Antibody Fv interface swaps against a DUF3467 domain protein

The starting design was an antibody Fv modelled against a mostly helical surface of a DUF3467 domain-containing protein from Cytophagales. All structures here were predicted, and every outcome reflects a computed assessment of the interface, with nothing measured.

Target: MKVIFKPEGGFGFFPGLNKPLELSCDNLPEPEAHHLQELLNDACFFDLPSQSPESSRGADQKHYTIQVEDNGQAHSVAFSDTDANAALQNLVSYLSKKQQESRSGL

Starting design: VH: EVQLVQSGAEVKKPGSSVKVSCKASGYTFTSYYIHWVRQAPGQGLEWIGEIFTSTGSTKYNQKFKDRATLTVDKSTSTAYMELSSLRSEDTAVYYCARPDPSEDSYAFDVWGQGTLVTVSS VL: DIQMTQSPSSVSASVGDRVTITCKASQSVRNYLAWYQQKPGKSPKLLIYKANILQSGVPSRFSDSGSGTDFTLTISSLQPEDFATYFCQQSYSYPYTFGGGTKVEIK

The predicted pose of the binder on its target:
């Protein structure tokens, strides 16, 4: 399973400094891969509609794109932080933490 | 502040069951796993299993899979561990513990005070 | 299961001594290793996670070195409050497993 996470917008957002996070479950510890799967299941991720952020939303509003490739199945969801339910917020929180750790060099 | 407070000590007979509670406070209960770990007298630590408090989804150490049941009650911010078919070797202090689910280390940063379960005739 | 082997099982030391404790994993756990301190009648206390990150509030005399299968906890200058039992734990693979413990005693 491969996950691509791309946050955009919000205060302090600079294009080119916010490279997408790319995770492969083959590179994760077993409990972390399990946790990621639980977050996706809780969000019903593959049942969510694909959405684009509204074009009228400014750079100060946070937007997210999450792409998941699993066993030949691929799905991509785009949403704003105001559209995220609790399950999506948990998924975003996990992915944001992973991205921050990746950028800091651990 | 952040606390896990467990139920009191229990004395049980072989073949019976025990249910230990773990009440969380000072943080958002549904954002964290609760793990259960036991320690027999004078012994090391043994992981029993985990529960994701948001979904109730569980993972067990295979050693306990047939006898341990982990549950949560979100309305009271309380996790439970039930162990059935008790044996004398189940005599131990049982701990609940929390890792931060956003941490990739899965180390346990908050522990309950422990619950002594004594199994004797 | 990943077996975690700690040595020594106990060490006698004096205040001010340098103490080292080893932890060996039966297979690579990369850097997914934690150290705990436990005093009699108390719950374990997290000292170090991700092999080399000190938990908030833990003194800098505690450190870890190693990765993969071989890890060493070092207490650079033993203090009176450091007499306790120490455990390592891996979080790389299910089930989570702990070392057998090392008791640090006053000499």
């Amino acid at each position: 399973m491969k996950v691509i996470f791309k946050p955009e917008g919000g205060f302090g957002f600079f294009p080119g400094l916010n490279k997408p996070l790319e995770l492969s479950c083959d590179n994760l510890p077993e409990p972390e891969a399990h946790h990621l799967q639980e977050l996706l299941n809780d969000a019903c991720f593959f049942d969510l509609p694909s959405q684009s952020p509204e074009s009228s939303r400014g750079a100060d509003q946070k937007h997210y794109t999450i792409q998941v490739e699993d066993n030949g199945q691929a799905h991509s969801v785009a949403f704003s932080d105001t559209d995220a339910n609790a399950a999506l917020q948990n998924l975003v929180s996990y992915l944001s933490k992973k991205q921050q750790e990746s950028r800091s060099g651990l | 502040e952040v606390q896990l407070v467990q139920s009191g000590a229990e004395v049980k007979k072989p073949g019976s069951s025990v249910k230990v509670s773990c009440k969380a406070s000072g943080y958002t209960f549904t954002s964290y796993y609760i793990h259960w770990v036991r320690q027999a007298p004078g012994q090391g630590l043994e992981w029993i299993g985990e529960i994701f408090t948001s979904t109730g989804s569980t993972k067990y150490n295979q050693k306990f899979k047939d006898r341990a049941t982990l549950t949560v009650d979100k309305s009271t911010s309380t996790a439970y561990m039930e162990l059935s078919s008790l044996r004398s070797e189940d005599t131990a202090v049982y701990y609940c513990a929390r890792p931060d689910p956003s941490e990739d280390s899965y180390a346990f940063d908050v522990w309950g005070q422990g619950t002594l379960v004594t199994v004797s005739s | 299961d990943i077996q975690m082997t700690q040595s020594p099982s106990s060490v006698s030391a004096s205040v001010g001594d340098r103490v080292t404790i080893t932890c060996k994993a039966s297979q690579s756990v990369r850097n997914y290793l934690a150290w705990y301190q436990q005093k009699p009648g108390k719950s374990p206390k997290l000292l170090i996670y991700k092999a080399n990150i000190l938990q908030s509030g833990v003194p800098s005399r505690f450190s870890d070195s190693g990765s993969g299968t071989d890890f060493t906890l070092t207490i650079s200058s033993l203090q009176p409050e450091d007499f306790a039992t120490y455990f390592c734990q891996q979080s790389y693979s299910y089930p989570y497993t702990f070392g057998g413990g090392t008791k640090v005693e006053i000499k």

Binder residues carry H: for the heavy chain or L: for the light, target residues have no prefix, and numbering is sequential along each chain.

The light chain sat over the target from N27 to H34, with L:Y94 against E30, P31 and H34. H:Y33, H:F52 and H:Y106 gathered around H35, while CDR-H2 made hydrogen bonds to E38 and D42. In CDR-H3, H:D104 formed a salt bridge with K98 and lay near E32 and E101. Each candidate was made from the best design so far, called the parent.

1. H:Y106→W in CDR-H3 strengthened the modelled interaction and gave a new parent. Both rings lay against P31, E32 and H35, so no new partner explained the gain. The larger indole probably covered the same patch more fully.

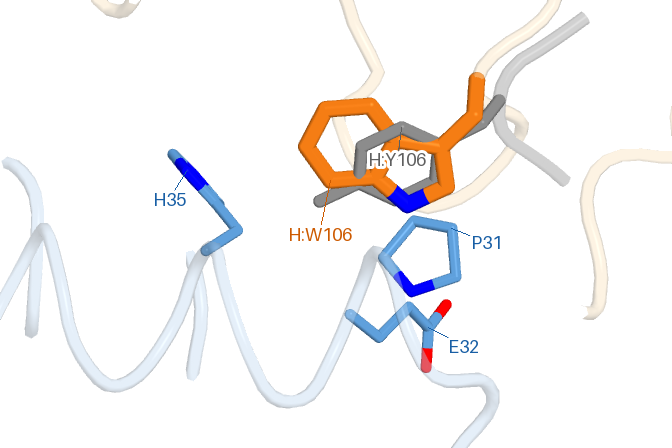
H:Y106→W, with the old side chain in gray, the new one in orange, and target residues P31, E32 and H35 in blue. The close-ups each come from a single predicted structure, whose polar contacts are dashed; a bond that most other predictions lack is treated as absent in the text.

2. Combining H:W106→Y, L:R30→S and L:Y94→F put the candidate behind in the prediction. The tyrosine at H:106 kept only E32, and the short serine in CDR-L1 lost arginine's hydrogen bond to the N27 backbone. L:F94 preserved the old contacts in CDR-L3, making the other two swaps the likelier causes.

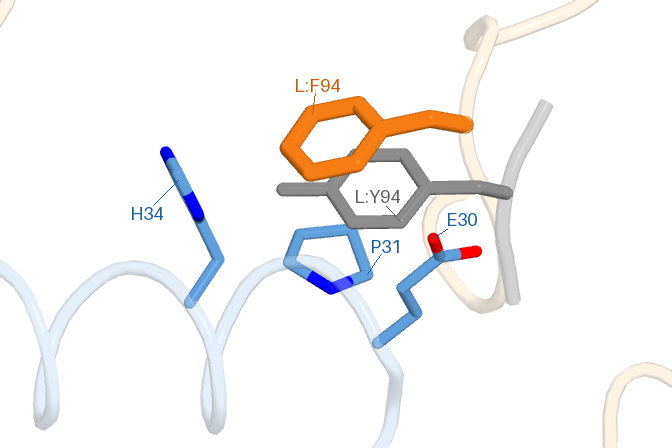
L:Y94→F beside target residues E30, P31 and H34.

3. With H:Y33→E and H:D104→L, the candidate came out ahead in the prediction, and both swaps were kept. H:E33 in CDR-H1 retained the hydrogen bond to H35. Leucine removed a negative charge near E101 and settled against Y94, K97, K98 and E101, whose ring and aliphatic stems can suit a hydrophobic neighbour. That plausibly drove the gain, although neither swap was tested alone.

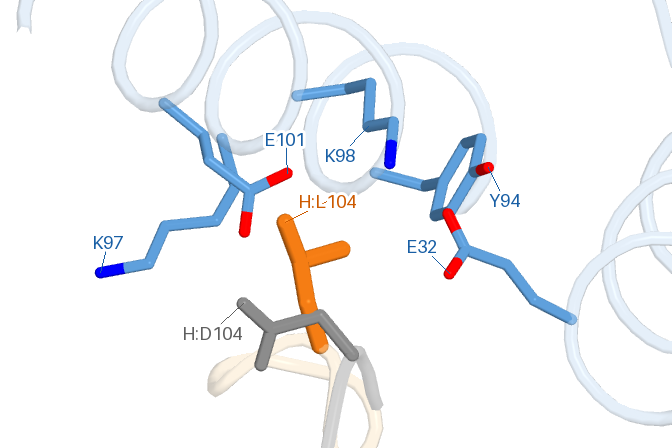
H:D104→L among target residues E32, Y94, K97, K98 and E101.

4. L:Y94→R made the modelled interaction much weaker. Tyrosine had rested on E30, P31 and H34, whereas the arginine variant could not be placed reliably on the target. A positive charge near E30 was apparently no substitute for the ring.

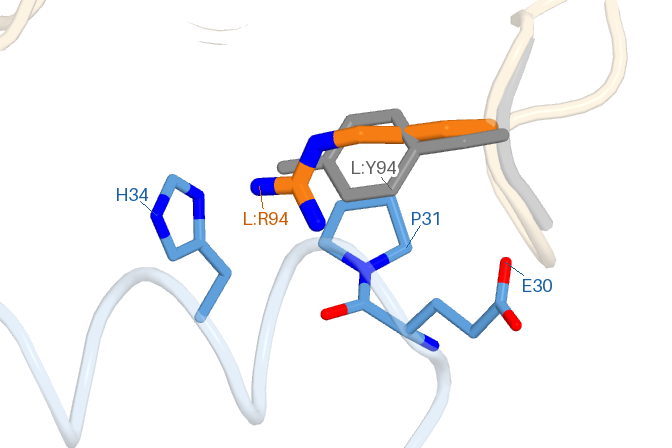
L:Y94→R laid onto the parent's pose, with target residues E30, P31 and H34.

5. A candidate carrying H:F52→Y, H:L104→D and H:W106→Y fell far behind in the prediction. H:Y52 in CDR-H2 added contact with H34 and a hydrogen bond to the H35 backbone. Aspartate paired with K98, but gave up leucine's packing and put negative charge near E32 and E101 again. The two reversions could account for the drop, leaving the effect of H:Y52 unresolved.

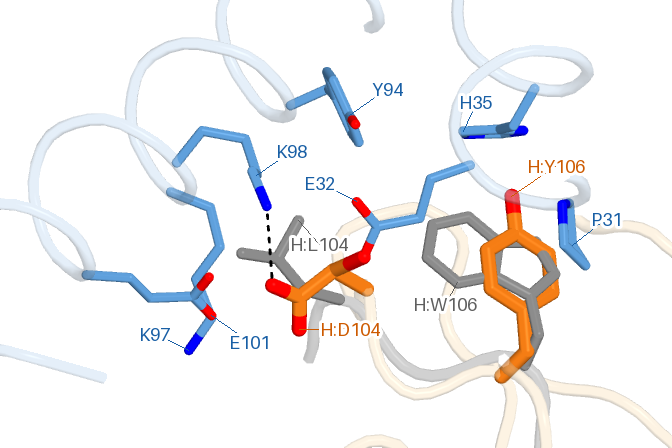
H:L104→D and H:W106→Y with target residues P31, E32, H35, Y94, K97, K98 and E101.

6. H:K59→S in CDR-H2 left the prediction about level, and the parent stayed. Lysine had only grazed H34, while serine hydrogen-bonded to it. Meanwhile H:W106 lost contact with P31, so the new bond may have been offset, or simply worth little.

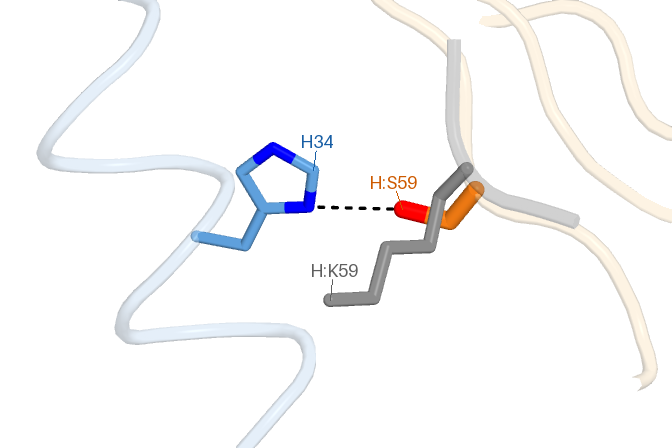
H:K59→S next to target residue H34.

7. After L:Y94→V, the modelled interaction was far weaker. Valine kept the backbone hydrogen bond and packing with E30 but did not reach P31 or H34. This suggested that the position's value lay in a broad side chain spanning that end of the helix.

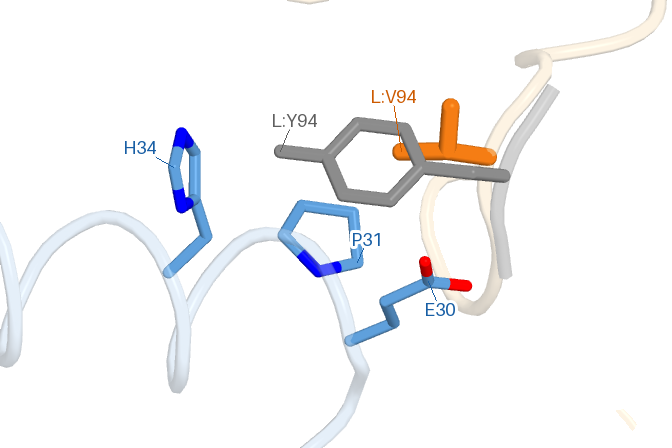
L:Y94→V with target residues E30, P31 and H34.

8. H:F52→N, H:P101→S and H:W106→F together came out behind in the prediction. Asparagine and serine both gave up packing on H35, and the H:E33 hydrogen bond to it disappeared, while H:F106 kept tryptophan's partners. Uncovering H35 was a likely cost, though no single swap could be blamed.

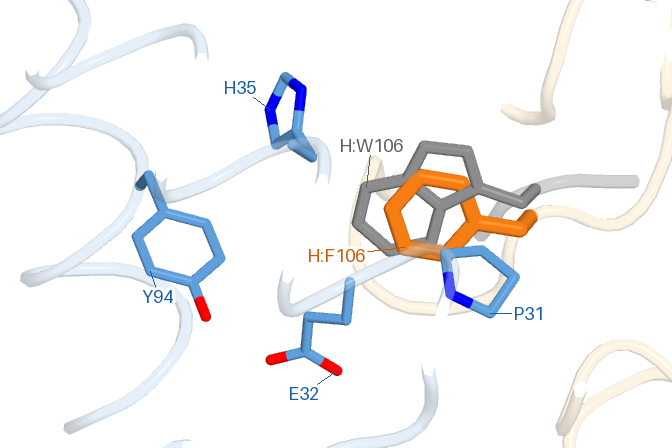
H:W106→F near target residues P31, E32, H35 and Y94.

9. H:S102→R in CDR-H3 made no real difference to the modelled interaction and was not kept. Serine had brushed K97, and arginine merely skimmed S93 and K97. Its extra length apparently found nothing firm to hold.

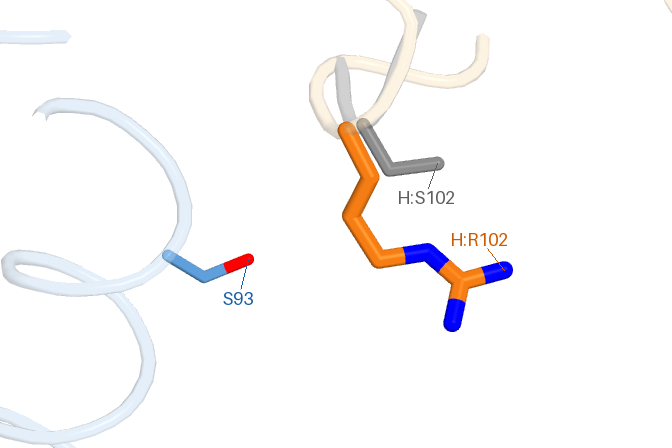
H:S102→R near target residue S93.

10. The swaps H:S54→P, H:S102→Y and L:Y94→W made the modelled interaction stronger, and all were carried forward. Proline in CDR-H2 pressed against D42, which serine had hardly reached, and H:Y102 lay along N90, S93 and Y94. L:W94 still covered E30, P31 and H34, although CDR-L3 lost its backbone hydrogen bonds to E30. Broader packing probably outweighed that loss, but the credit could not be divided among the swaps.

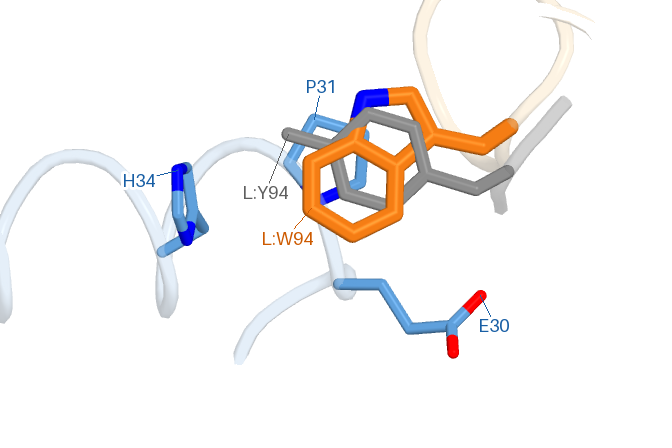
L:Y94→W against target residues E30, P31 and H34.

11. H:P54→Y finished roughly even with the parent in the prediction, so proline stayed. Tyrosine also leaned on D42, while H:T55 lost that residue and H:S57 lost E38. Added packing from H:F52 on H34 and L:Y32 on E32 may have compensated.

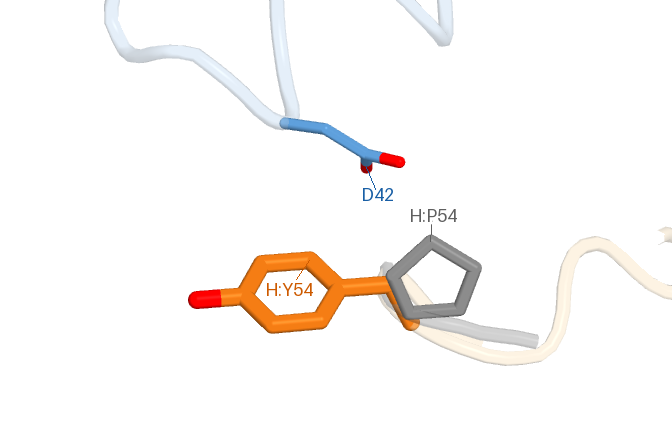
H:P54→Y beside target residue D42.

12. H:F52→R weakened the modelled interaction sharply. Arginine stayed against E38 but left H35, and H:E33 lost both its hydrogen bond and its packing there. Restored CDR-L3 hydrogen bonds to E30 did not rescue the candidate, which suggested that enclosing H35 mattered more.

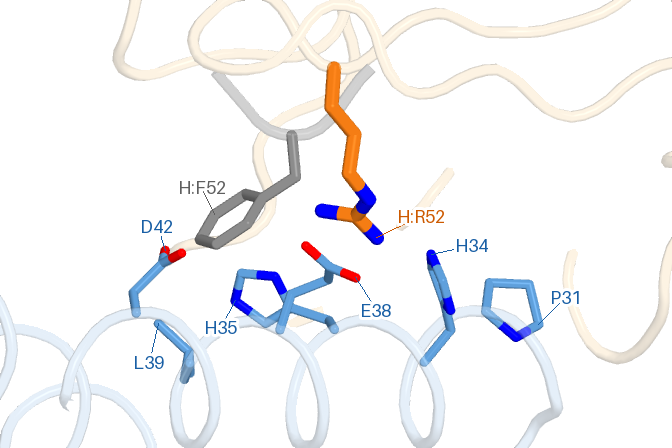
H:F52→R with target residues P31, H34, H35, E38, L39 and D42.

13. With L:Y96→L in CDR-L3, the prediction was essentially unchanged, and the parent was retained. Leucine only just reached P31, where tyrosine had packed, and H:E50 gained a hydrogen bond to H34. This ring seemed more replaceable than its neighbour at L:94.

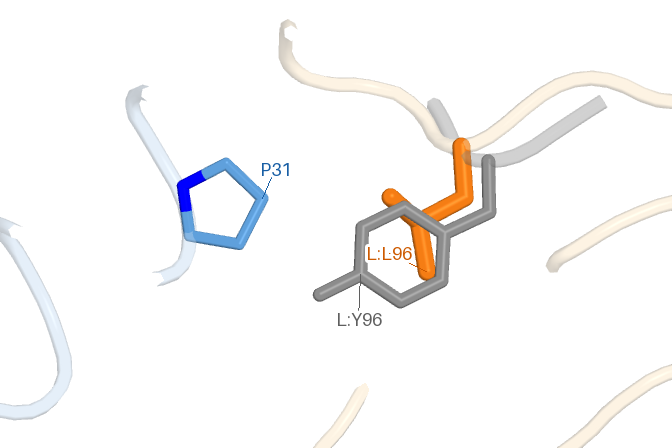
L:Y96→L next to target residue P31.

14. H:W106→Y, on its own, came out far behind in the prediction. Tyrosine held E32 and H35 but lost Y94, which tryptophan reached in this parent, and CDR-H2 shed contacts with E38 and D42. The indole probably filled the space between the target helices better. Reaching Y94 was unlikely to be its only merit, since candidate 1 had improved without that contact.

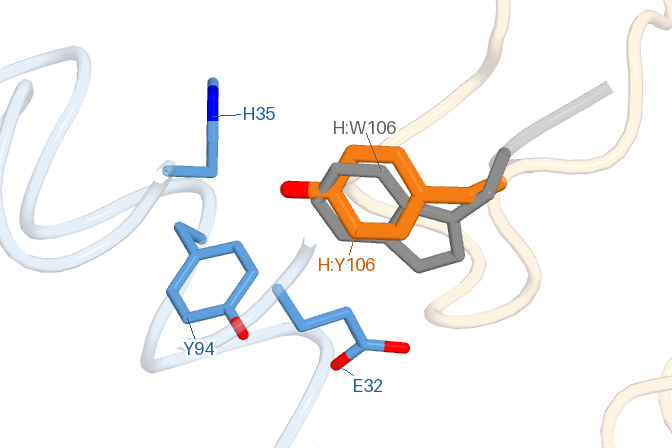
H:W106→Y among target residues E32, H35 and Y94.

15. Together, H:F52→K, H:L104→Q and L:Y92→L left the modelled interaction much weaker. The original residues had covered H35 and E38, the patch from Y94 to E101, and P29, respectively. No dependable pose emerged, so contacts could not explain the result, though putting polar side chains at two hydrophobic positions was a plausible cause.

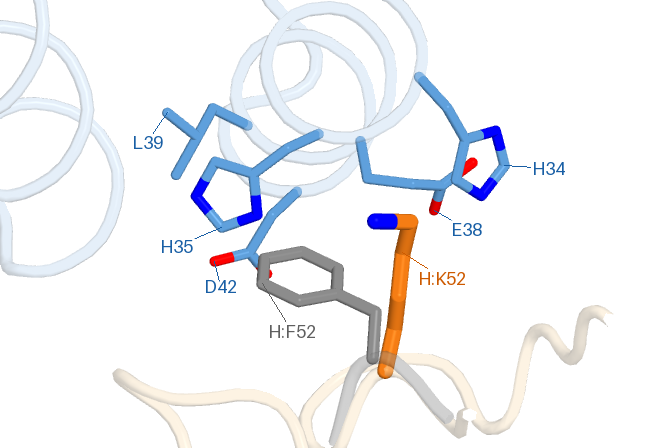
H:F52→K laid onto the parent's pose, with target residues H34, H35, E38, L39 and D42.

16. Pairing H:P101→M with L:Y92→I produced a near tie in the prediction, and neither was adopted. Methionine in CDR-H3 still touched H35, while isoleucine in CDR-L3 kept P29 and regained a backbone hydrogen bond to E30. Both sites appeared to accept another nonpolar side chain, at least in combination.

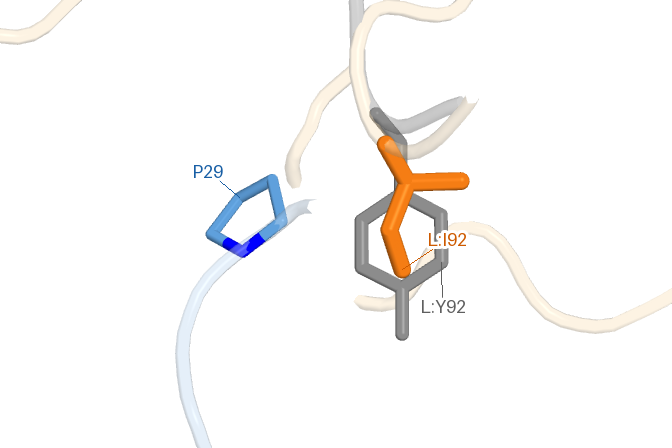
L:Y92→I beside target residue P29.

17. H:W106→F gave a weaker modelled interaction. Like tyrosine, phenylalanine kept E32 and H35 but missed Y94, again suggesting that a single ring was too small. The contacts did not clearly show why it cost less than tyrosine.

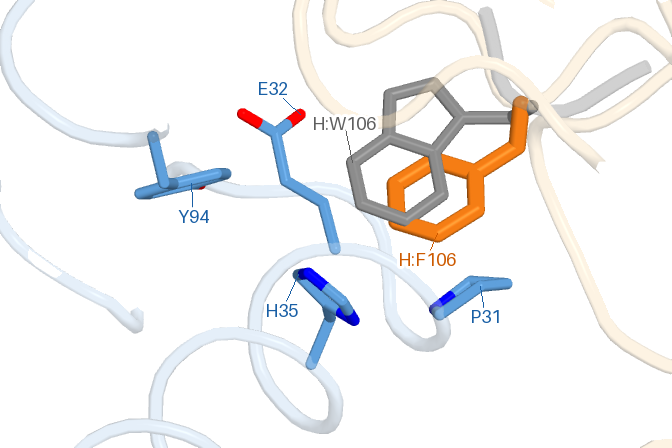
H:W106→F with target residues P31, E32, H35 and Y94.

18. The combination of H:T55→I, H:Y102→H and H:L104→D landed far behind in the prediction. Its placement was too uncertain to read new contacts. Isoleucine lacked the hydroxyl that threonine could offer E38, histidine replaced the ring lying along N90, S93 and Y94, and aspartate may have revived the repulsion with E32 and E101. Any of these could have contributed.

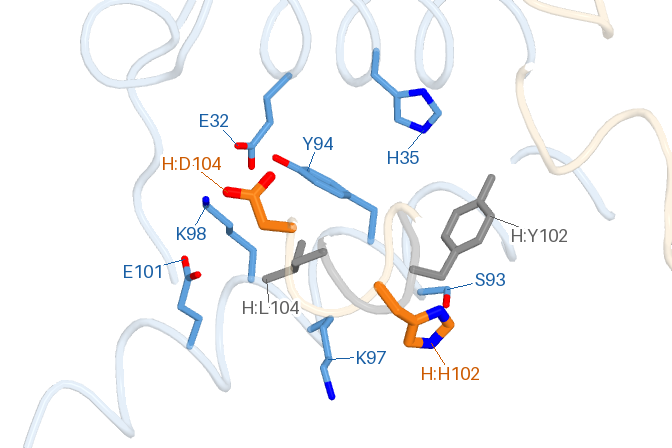
H:L104→D and H:Y102→H laid onto the parent's pose, with target residues E32, H35, S93, Y94, K97, K98 and E101.

The best design overall was candidate 10, which came out far ahead of the start in the prediction and had a confidently modelled interface. It carried H:Y33→E, H:S54→P, H:S102→Y, H:D104→L, H:Y106→W and L:Y94→W.

Final design: VH: EVQLVQSGAEVKKPGSSVKVSCKASGYTFTSYEIHWVRQAPGQGLEWIGEIFTPTGSTKYNQKFKDRATLTVDKSTSTAYMELSSLRSEDTAVYYCARPDPYELSWAFDVWGQGTLVTVSS VL: DIQMTQSPSSVSASVGDRVTITCKASQSVRNYLAWYQQKPGKSPKLLIYKANILQSGVPSRFSDSGSGTDFTLTISSLQPEDFATYFCQQSYSWPYTFGGGTKVEIK

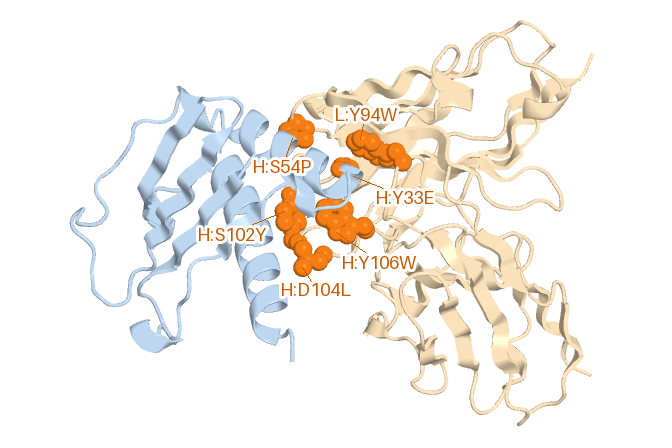
The whole final complex, with the target in pale blue, the binder in pale orange, and side chains that differ from the start as orange spheres.

Against this target, the predictions favored broad aromatic and nonpolar packing, despite the many charges on its surface. The clearest preferences were tryptophan at H:106 against E32, H35 and Y94, phenylalanine at H:52 over H35 and E38, and a large aromatic at L:94 across E30, P31 and H34. Leucine at H:104 and tyrosine at H:102 extended the packing along the stretch from N90 to E101, although their support came only from combined swaps. Polar contacts completed the final model, including a hydrogen bond from H:E33 to H35 and salt bridges from H:E103 to K97 and L:K50 to E101.

The predictions tolerated some variation at H:54, H:59, H:101, L:92 and L:96. They disfavored smaller rings at H:106, arginine at H:52, arginine or valine at L:94, and combinations that uncovered H35 or returned an acid to H:104.